Side-chain swaps in an antibody Fv against a rhodanese-like protein

The target is a rhodanese-like domain-containing protein from Cylindrospermopsis.

Target sequence: MSNLTAEASELIARLRWGQPALTIVDLRDRPTYNHHRITGAISIPLGNLAERAKSSIHQDRQIYVYGENDMHATQGANILESAGFRNVGIISGGLPAWKTFGGPTEGFKP

Starting Fv: VH: QVQLVQSGAEVKKPGASVKVSCKAFGYTFTNNIMHWVRQAPGQGLEWVGWIDPNDGSTRYAQKFQGRVTMTRDTSISTAYMELSRLRSDDTAVYYCAREPIFNFARMDSWGQGTMVTVSS VL: DIQMTQSPSSVSASVGDRVTIACQASQYINGFLNWYQQRPGKAPQLLIYAASNLHSGVPSRFSGSGSGTDFTLTINSLQPEDFATYYCQQYYSAPGTFGGGTKLEIK

This is the structural model for those sequences.
């Protein structure tokens, strides 16, 4: 199935509305995640993404992924789709785009 | 085919409550936000709120906070909007409208509308 | 709440004409604006999302433009079925407020 792409600005607007029931997955390595990340994102690097996602995320959940770049995010989305997750999208431009549009972040140096 | 079928017209007196239903067909009910929008006769559209059928969470426009309750029954793919302490200016057609997954705020399918008339 | 002002409130035009409808937000809303068409006696239908993107199945004679606070819906080569009221709606923040509508009457 083709990967859906979401603009960071639109997802930020959705969160401003308080719409529930979405999960943001950070595909980058744990040290990078710990340093700076989208607020509320969970850390699941590619290496064991399918197994860890299956154990912690409901297959019907809306999942947005981001990585080092959009190619990395596409890899993660494909893995999740192959693992049976039906509602997977990519945050276009990842954390840099998120910051550009003023999205909330957390970490050691937000 | 996506279809939203609403309950029939209601006539109410001031101070009463009304509960409008919206039954969903042709899509996974729990994966899509349901919006409610009303339209007074000869007037424009006014957003009332939304419900996420997955967990029942809601958000209401400030104007309706405290008077509106949105619920759902996932076993019959039906959303409900209840408006209490009705006033004459609540007279309107009330619509349910689906927001598809990943299509934030894009109400792409609407029910036929339910006329609620509040008269003394 | 973000107020949405539509102009004109009504317009009469002939089949084949080009019609432009304006929508202005009371504050910056980026491009988070939808356009809906409501034919008499019917529920609204999504026409354009994110200011400029045609919803699936919408004829190419419809187009949207704008960002920030000023937005435009254009209908090229007006058809009889385009007789309707058109509403803009911002979705930058809750509540998702609608404009007052523009009624398009065909001469």
């Amino acid at each position: 199935m083709s990967n859906l792409t979401a603009e960071a600005s639109e997802l930020i607007a959705r969160l401003r509305w308080g719409q529930p029931a979405l999960t943001i997955v950070d595909l980058r390595d744990r040290p990078t995640y710990n340093h700076h990340r989208i607020t509320g994102a969970i850390s699941i690097p590619l290496g064991n993404l399918a197994e860890r996602a299956k154990s912690s995320i409901h297959q019907d959940r809306q999942i947005y992924v981001y990585g080092e770049n959009d190619m990395h995010a596409t890899q993660g989305a494909n893995i999740l789709e192959s693992a049976g997750f039906r509602n997977v999208g990519i945050i276009s431009g990842g954390l840099p785009a998120w910051k550009t549009f003023g999205g909330p972040t957390e970490g050691f140096k937000p | 085919q996506v279809q939203l079928v609403q309950s029939g017209a209601e006539v109410k007196k001031p101070g009463a409550s009304v509960k409008v239903s919206c039954k969903a067909f042709g899509y996974t009910f729990t994966n899509n936000i349901m919006h409610w929008v009303r339209q007074a006769p000869g007037q424009g559209l006014e957003w009332v709120g939304w419900i996420d059928p997955n967990d029942g969470s809601t958000r209401y426009a400030q104007k309706f906070q405290g008077r509106v309750t949105m619920t759902r029954d996932t076993s019959i793919s039906t959303a409900y909007m209840e408006l209490s302490r009705l006033r004459s200016d609540d007279t309107a057609v009330y619509y349910c409208a689906r927001e598809p997954i990943f299509n934030f705020a894009r109400m792409d399918s609407w029910g036929q509308g339910t006329m609620v008339t509040v008269s003394s | 709440d973000i107020q949405m002002t539509q102009s004109p409130s009504s317009v009469s035009a002939s089949v084949g004409d080009r019609v432009t409808i304006a929508c202005q937000a009371s504050q910056y809303i980026n491009g988070f604006l939808n356009w809906y068409q409501q034919r008499p006696g019917k529920a609204p239908q999504l026409l354009i999302y994110a200011a400029s993107n045609l919803h699936s199945g919408v004829p190419s004679r419809f187009s949207g433009s704008g960002s920030g606070t000023d937005f435009t819906l254009t209908i090229n080569s007006l058809q009889p079925e385009d007789f309707a009221t058109y509403y803009c709606q911002q979705y930058y923040s809750a509540p998702g407020t609608f404009g007052g509508g523009t009624k398009l009457e065909i001469k």

Every structure and outcome here comes from prediction, and none from measurement.

The first mutant combines H:F104H with L:S93E (H: and L: mark the antibody's heavy and light chains, each numbered sequentially, and target residues have no prefix). H:F104, in CDR-H3, lies against the helical residues E10, A13, R14 and W17 and reaches Q19, while the backbone of L:S93, in CDR-L3, hydrogen-bonds to W17. The predicted effect on binding is favorable, and this mutant becomes the current lead. Histidine keeps the helix contacts but lets go of Q19, and glutamate only grazes W17. Elsewhere, L:N30 and L:F32 meet F101, L:Y49 meets E7, and L:Y91 loses a hydrogen bond to E10. The broader light-chain footprint may explain the gain, but neither swap can be credited alone.

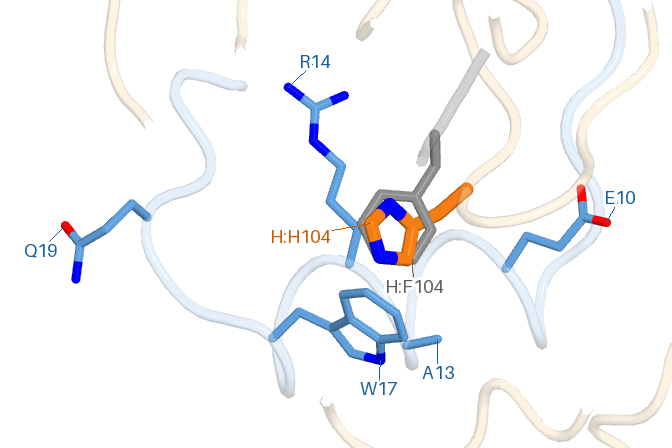
H:F104H beside target E10, A13, R14, W17 and Q19, with the old side chain gray, the new one orange and target residues blue. These views use one predicted model apiece and draw its polar contacts as dashes; the text counts only contacts that most of the models share.

The next swap, L:A94P, replaces a CDR-L3 alanine that rests on W17. Placed in the current lead, it shifts predicted binding unfavorably and is dropped. Proline still touches W17, and L:Y91 regains its hydrogen bond to E10, but H:H104 and H:R106 no longer pack against E10, and L:N30 leaves F101. In this sequence context, the stiffer loop may seat the Fv a little differently.

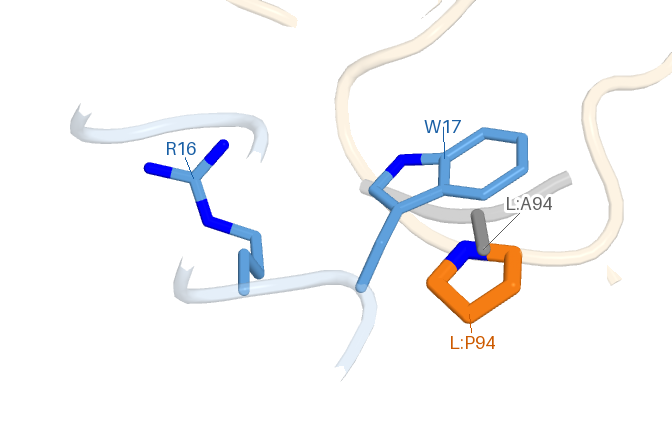
L:A94P with target R16 and W17.

H:F102Q alters a CDR-H3 phenylalanine that nestles among L4, Q62, Y64, N87, V88 and G89. This variant's predicted affinity sinks far below that of the current lead, which is retained. No reliable bound arrangement emerges, so the glutamine's contacts are unknown. The aromatic ring probably covers this patch of strands and loops in a way that a flexible, polar amide cannot.

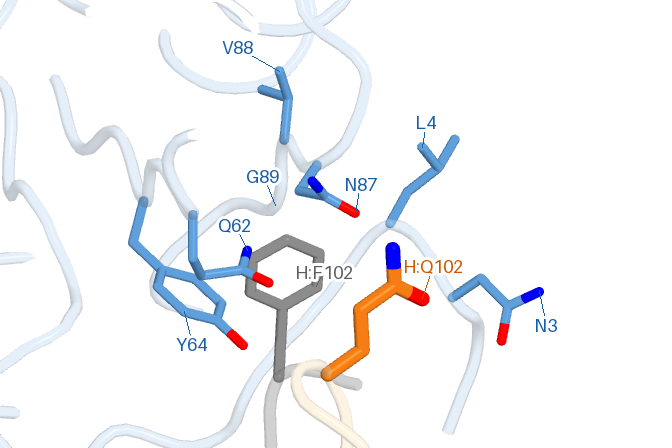
H:F102Q among target N3, L4, Q62, Y64, N87, V88 and G89.

Another mutant pairs L:Y49F, at a framework tyrosine touching E7, with L:A94R, at the alanine beside W17. With these swaps, the Fv is expected to grip the target far worse, and neither is kept. The complex cannot be modelled with confidence. A long, charged arginine may be hard to accommodate next to W17, although loss of the tyrosine hydroxyl could also contribute.

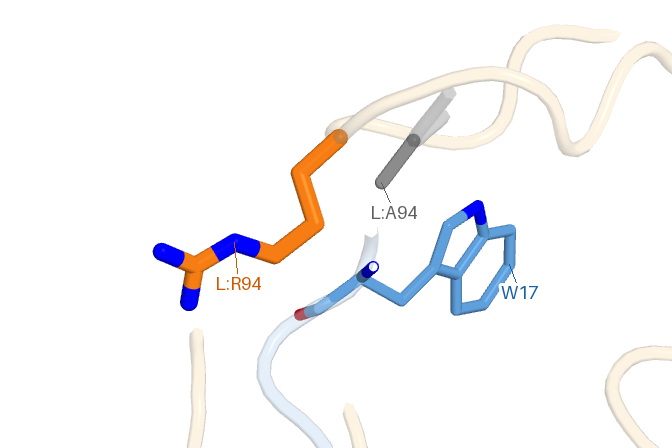
L:A94R beside target W17.

H:I101T changes a CDR-H3 isoleucine that leans on the loop residue N87. Its computed effect on binding is strongly unfavorable, so isoleucine stays. The mutant has no dependable placement on the target. Threonine preserves the branching near the backbone but is smaller and more polar, which suggests that nonpolar bulk matters here.

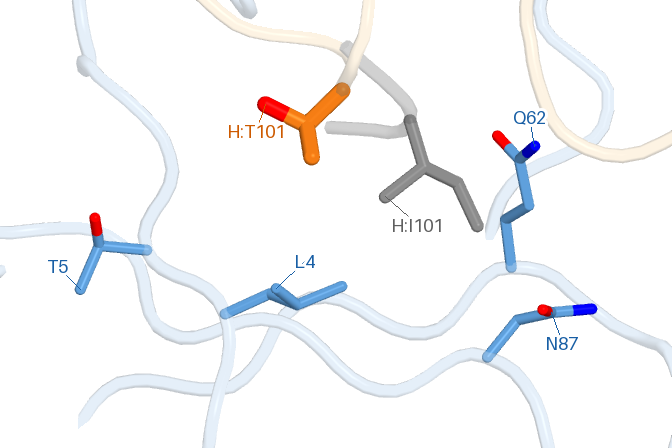
H:I101T, superimposed on the current lead's pose, with target L4, T5, Q62 and N87.

H:I101E puts glutamate in place of the same isoleucine against N87. In the current lead, this swap shifts predicted binding sharply for the worse and is discarded. Again the bound geometry is uncertain. Glutamate has more reach than threonine, but its charge is costly to shield from water, and the two results together point to a need for a hydrophobic side chain beside H:F102.

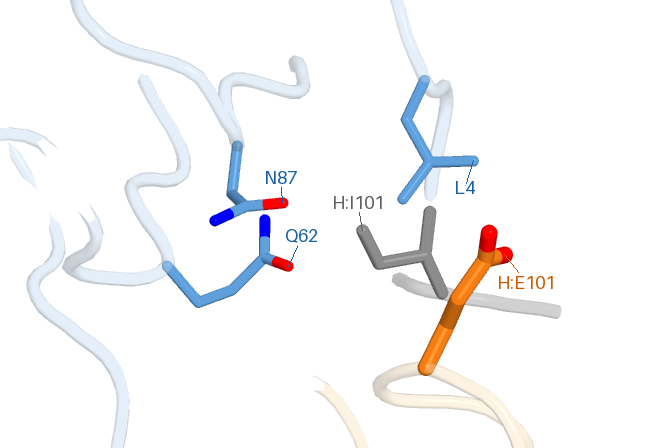
H:I101E with target L4, Q62 and N87.

H:N103R replaces a CDR-H3 asparagine that hydrogen-bonds to the backbone of T5 and touches E10. The variant's modelled affinity rises above that of the current lead, and it takes over. Arginine makes only glancing contact with L4, T5 and E10, so direct contacts do not explain the gain. One possibility is that its positive charge complements the nearby acidic residues E7 and E10.

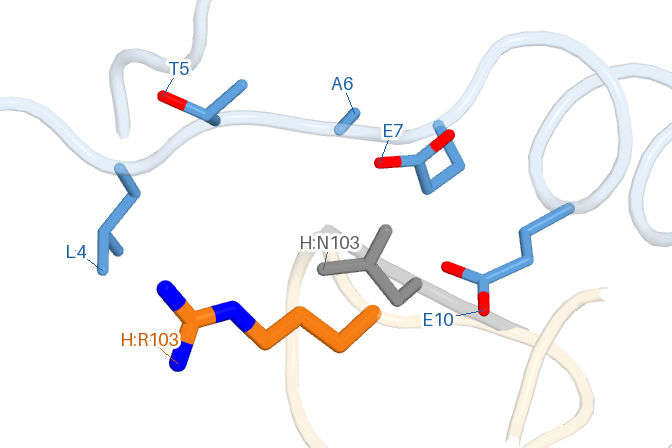
H:N103R near target L4, T5, A6, E7 and E10.

L:Y49S and L:Y91L come together. L:Y49 touches E7, while L:Y91, in CDR-L3, covers S9, E10 and A13, hydrogen-bonds to S9, and bonds to W17 through its own backbone. With this pair, the predicted grip is much weaker, and both tyrosines stay. Serine has no lasting target contact, and leucine engages only W17. The heavy chain adds contacts with W17 and R14, but L:N30 loses T100 and F101, and L:F32 loses I12. The smaller side chains probably leave the surface around S9 poorly covered, though their shares in the loss cannot be separated.

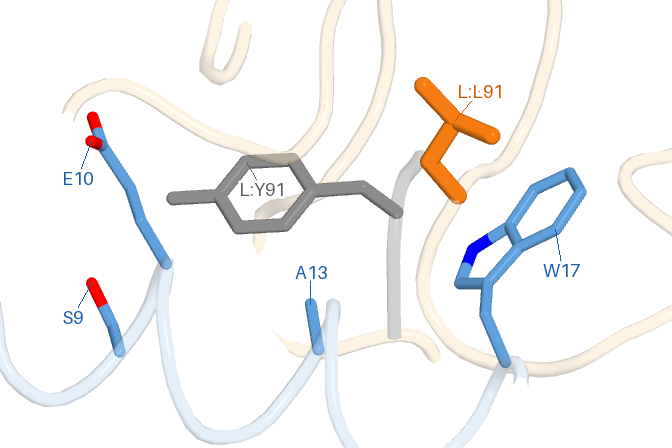
L:Y91L with target S9, E10, A13 and W17.

A triple mutant carries H:W50F, L:Y91L and L:Y92I. H:W50, in CDR-H2, lies on W17 and G18; L:Y91 spans S9, E10, A13 and W17; and L:Y92 rests against R16 and bonds to it through the antibody backbone. The predicted effect on binding is severely unfavorable, leaving the current lead unchanged. No trustworthy complex results. Shrinking three aromatic residues may strip too much surface from around the helix. L:Y91L is common to this mutant and the previous one, but is not tested alone.

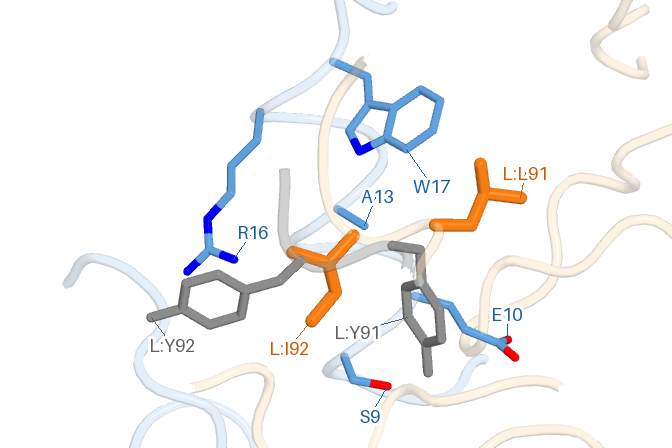
L:Y91L and L:Y92I, superimposed on the current lead's pose, with target S9, E10, A13, R16 and W17.

The next mutant combines H:P100A, H:H104F and L:G31A. Neither H:P100 nor L:G31 touches the target consistently, whereas H:H104 now lies against E10, L11 and R14 and hydrogen-bonds to Y64. Placed in the current lead, these swaps shift computed binding steeply downward and are set aside. Phenylalanine resumes its starting contacts and the H:N31 backbone bonds to Q62, but L:N30 loses T100 and F101, and L:Y91 stops packing against S9. The phenylalanine need not be responsible, since replacing proline or glycine can reshape a loop even where the residue touches nothing on the target.

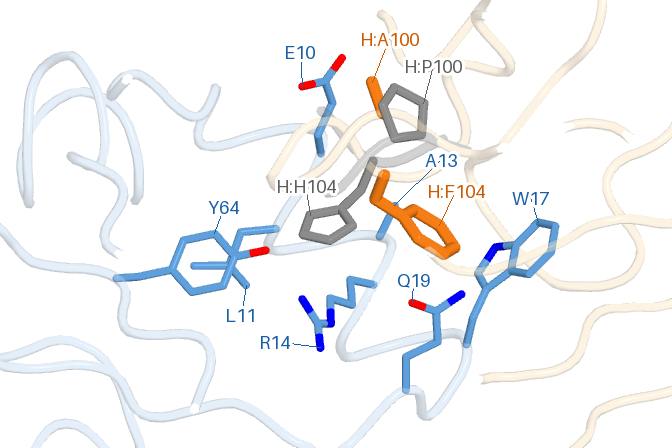
H:H104F and H:P100A with target E10, L11, A13, R14, W17, Q19 and Y64.

L:E93Y and L:G96Y put tyrosines at two CDR-L3 positions that only brush W17. The variant's expected affinity falls far below that of the current lead, and it is not kept. Its position on the target is unresolved. Two large rings may crowd the space around W17, or the loop may depend on the backbone freedom of glycine.

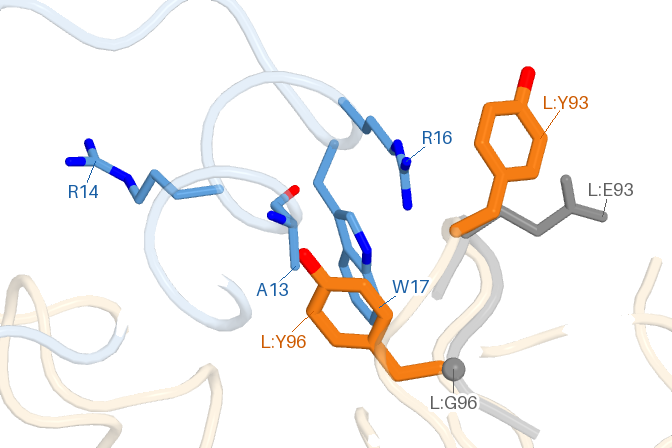
L:G96Y and L:E93Y, superimposed on the current lead's pose, with target A13, R14, R16 and W17.

Another mutant joins H:H104F, L:E93D and L:A94P. The histidine contacts E10, L11, R14 and Y64, the glutamate skims W17, and the alanine sits against W17. With these swaps, the Fv is predicted to grip the target better, and all three enter the current lead. Phenylalanine covers E10, A13, R14 and W17, aspartate forms a salt bridge with R16, and proline stays on W17. The L:N30 hydrogen bond moves from the backbone of T100 to that of F101. The new charge pair is a plausible source of the gain, though it is not isolated. Both other swaps appeared earlier in less favorable mutants, so the accompanying residues evidently matter.

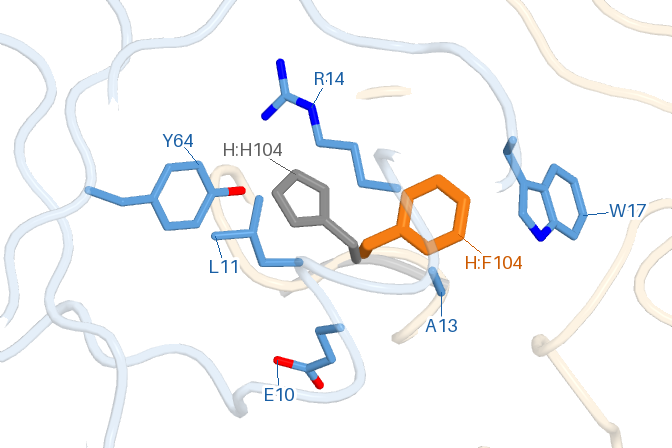
H:H104F with target E10, L11, A13, R14, W17 and Y64.

H:N31S and H:A105I change a CDR-H1 asparagine that hydrogen-bonds to N87 and a CDR-H3 alanine with no persistent target contact. The modelled effect on binding is very unfavorable, and neither is carried forward. Serine bonds through its backbone to Q62 and isoleucine reaches W17, while L:N30 and L:F32 lose their packing against F101 and L:Y49 leaves E7. The added bulk may tilt the light chain away, or the lost bond to N87 may matter.

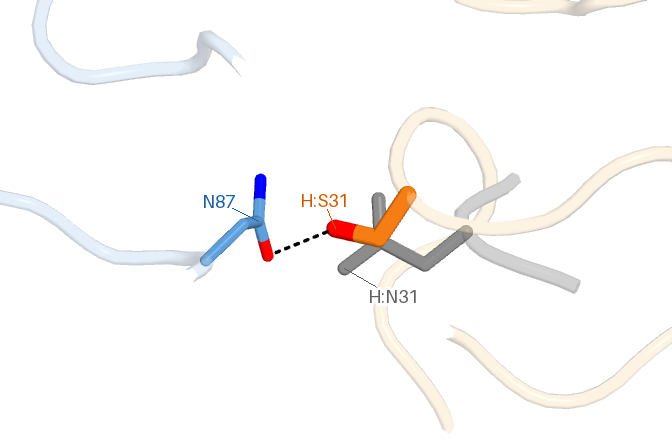
H:N31S beside target N87.

L:Y92F removes the hydroxyl from the tyrosine that lies along R16 and bonds to it through the antibody backbone. Placed in the current lead, it leaves predicted binding about where it was, and tyrosine is retained. Phenylalanine preserves both interactions, and L:N30 gains a hydrogen bond to the T100 backbone. The hydroxyl appears dispensable, probably because the ring and main chain do the work.

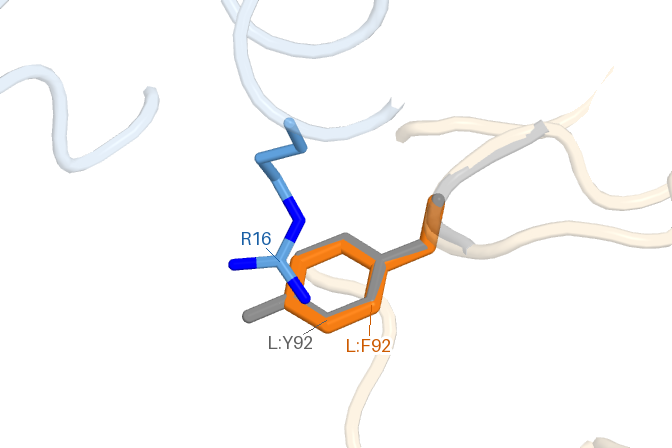
L:Y92F beside target R16.

H:S57G and L:P94A alter a CDR-H2 serine without a stable target contact and the proline against W17. This variant's computed affinity stays roughly level with that of the current lead, which stands. Glycine likewise makes no regular contact, and alanine still meets W17. H:R59 stops packing against W17, while L:N30 bonds to the T100 backbone. Unless the swaps offset each other, proline offers little over alanine here.

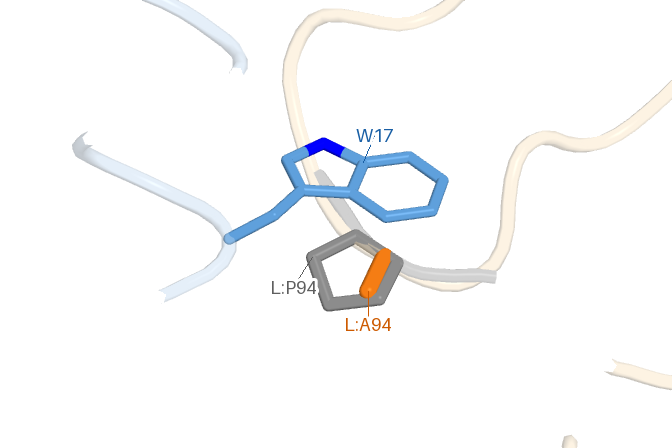
L:P94A beside target W17.

H:R103N, L:F32Y and L:Y92H are tried together. H:R103 now hydrogen-bonds to the T5 backbone, L:F32 of CDR-L1 fits among S9, I12, A13 and F101, and L:Y92 lies along R16. With these swaps, the Fv is expected to hold the target far less well, and they are dropped. Asparagine has no sustained contact, tyrosine keeps only S9, and histidine preserves the interactions with R16. H:I33 and H:D52 pick up P20, but L:Y49 and L:A50 leave E7, and L:N30 loses its bond to F101. A hydroxyl may suit the largely nonpolar site of L:F32 poorly, and undoing the earlier arginine swap may add to the cost.

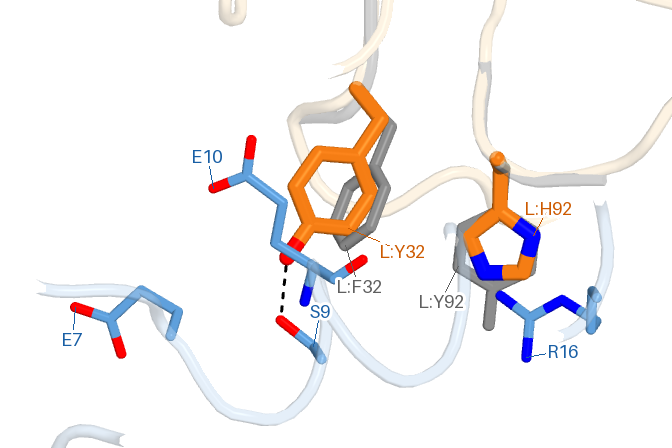
L:F32Y and L:Y92H with target E7, S9, E10 and R16, the earlier binder superimposed on the mutant's pose.

The best design overall is the lead produced by H:H104F, L:E93D and L:A94P. It differs from the start by H:N103R, L:S93D and L:A94P, has a confidently modelled interface, and is predicted to bind far better than the starting Fv.

Final Fv: VH: QVQLVQSGAEVKKPGASVKVSCKAFGYTFTNNIMHWVRQAPGQGLEWVGWIDPNDGSTRYAQKFQGRVTMTRDTSISTAYMELSRLRSDDTAVYYCAREPIFRFARMDSWGQGTMVTVSS VL: DIQMTQSPSSVSASVGDRVTIACQASQYINGFLNWYQQRPGKAPQLLIYAASNLHSGVPSRFSGSGSGTDFTLTINSLQPEDFATYYCQQYYDPPGTFGGGTKLEIK

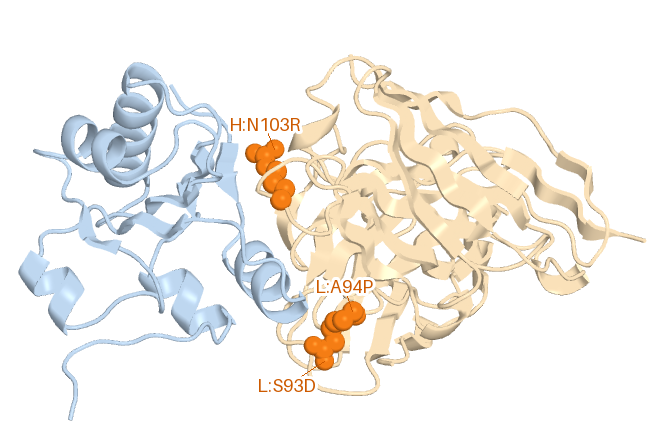
The whole final complex, with the target pale blue, the binder pale orange and side chains that differ from the start as orange spheres.

The predictions favor a binder that covers two neighboring surfaces. The strand-and-loop patch around L4, Y64 and N87 calls for hydrophobic side chains at H:I101 and H:F102, the clearest lesson from single swaps. The helix from S9 to W17 is best served by rings at L:F32, L:Y91 and H:F104, where histidine also features in a lead. W17 is enclosed by H:W47, H:W50, H:R59 and a compact residue, proline or alanine, at L:P94, while tyrosine or phenylalanine at L:Y92 lies along R16.

Around this core, the favored design matches charges, with H:R106 paired to E10, H:R103 near T5 and the acidic residues beyond it, and L:D93 paired to R16. It also keeps the light chain in touch with E7 and F101. The predictions argue against polar replacements at H:I101 and H:F102. Less firmly, because those swaps come in groups, they also argue against shrinking the aromatic cover, adding bulk near W17, and replacing the loop-shaping H:P100, L:G31 or L:G96.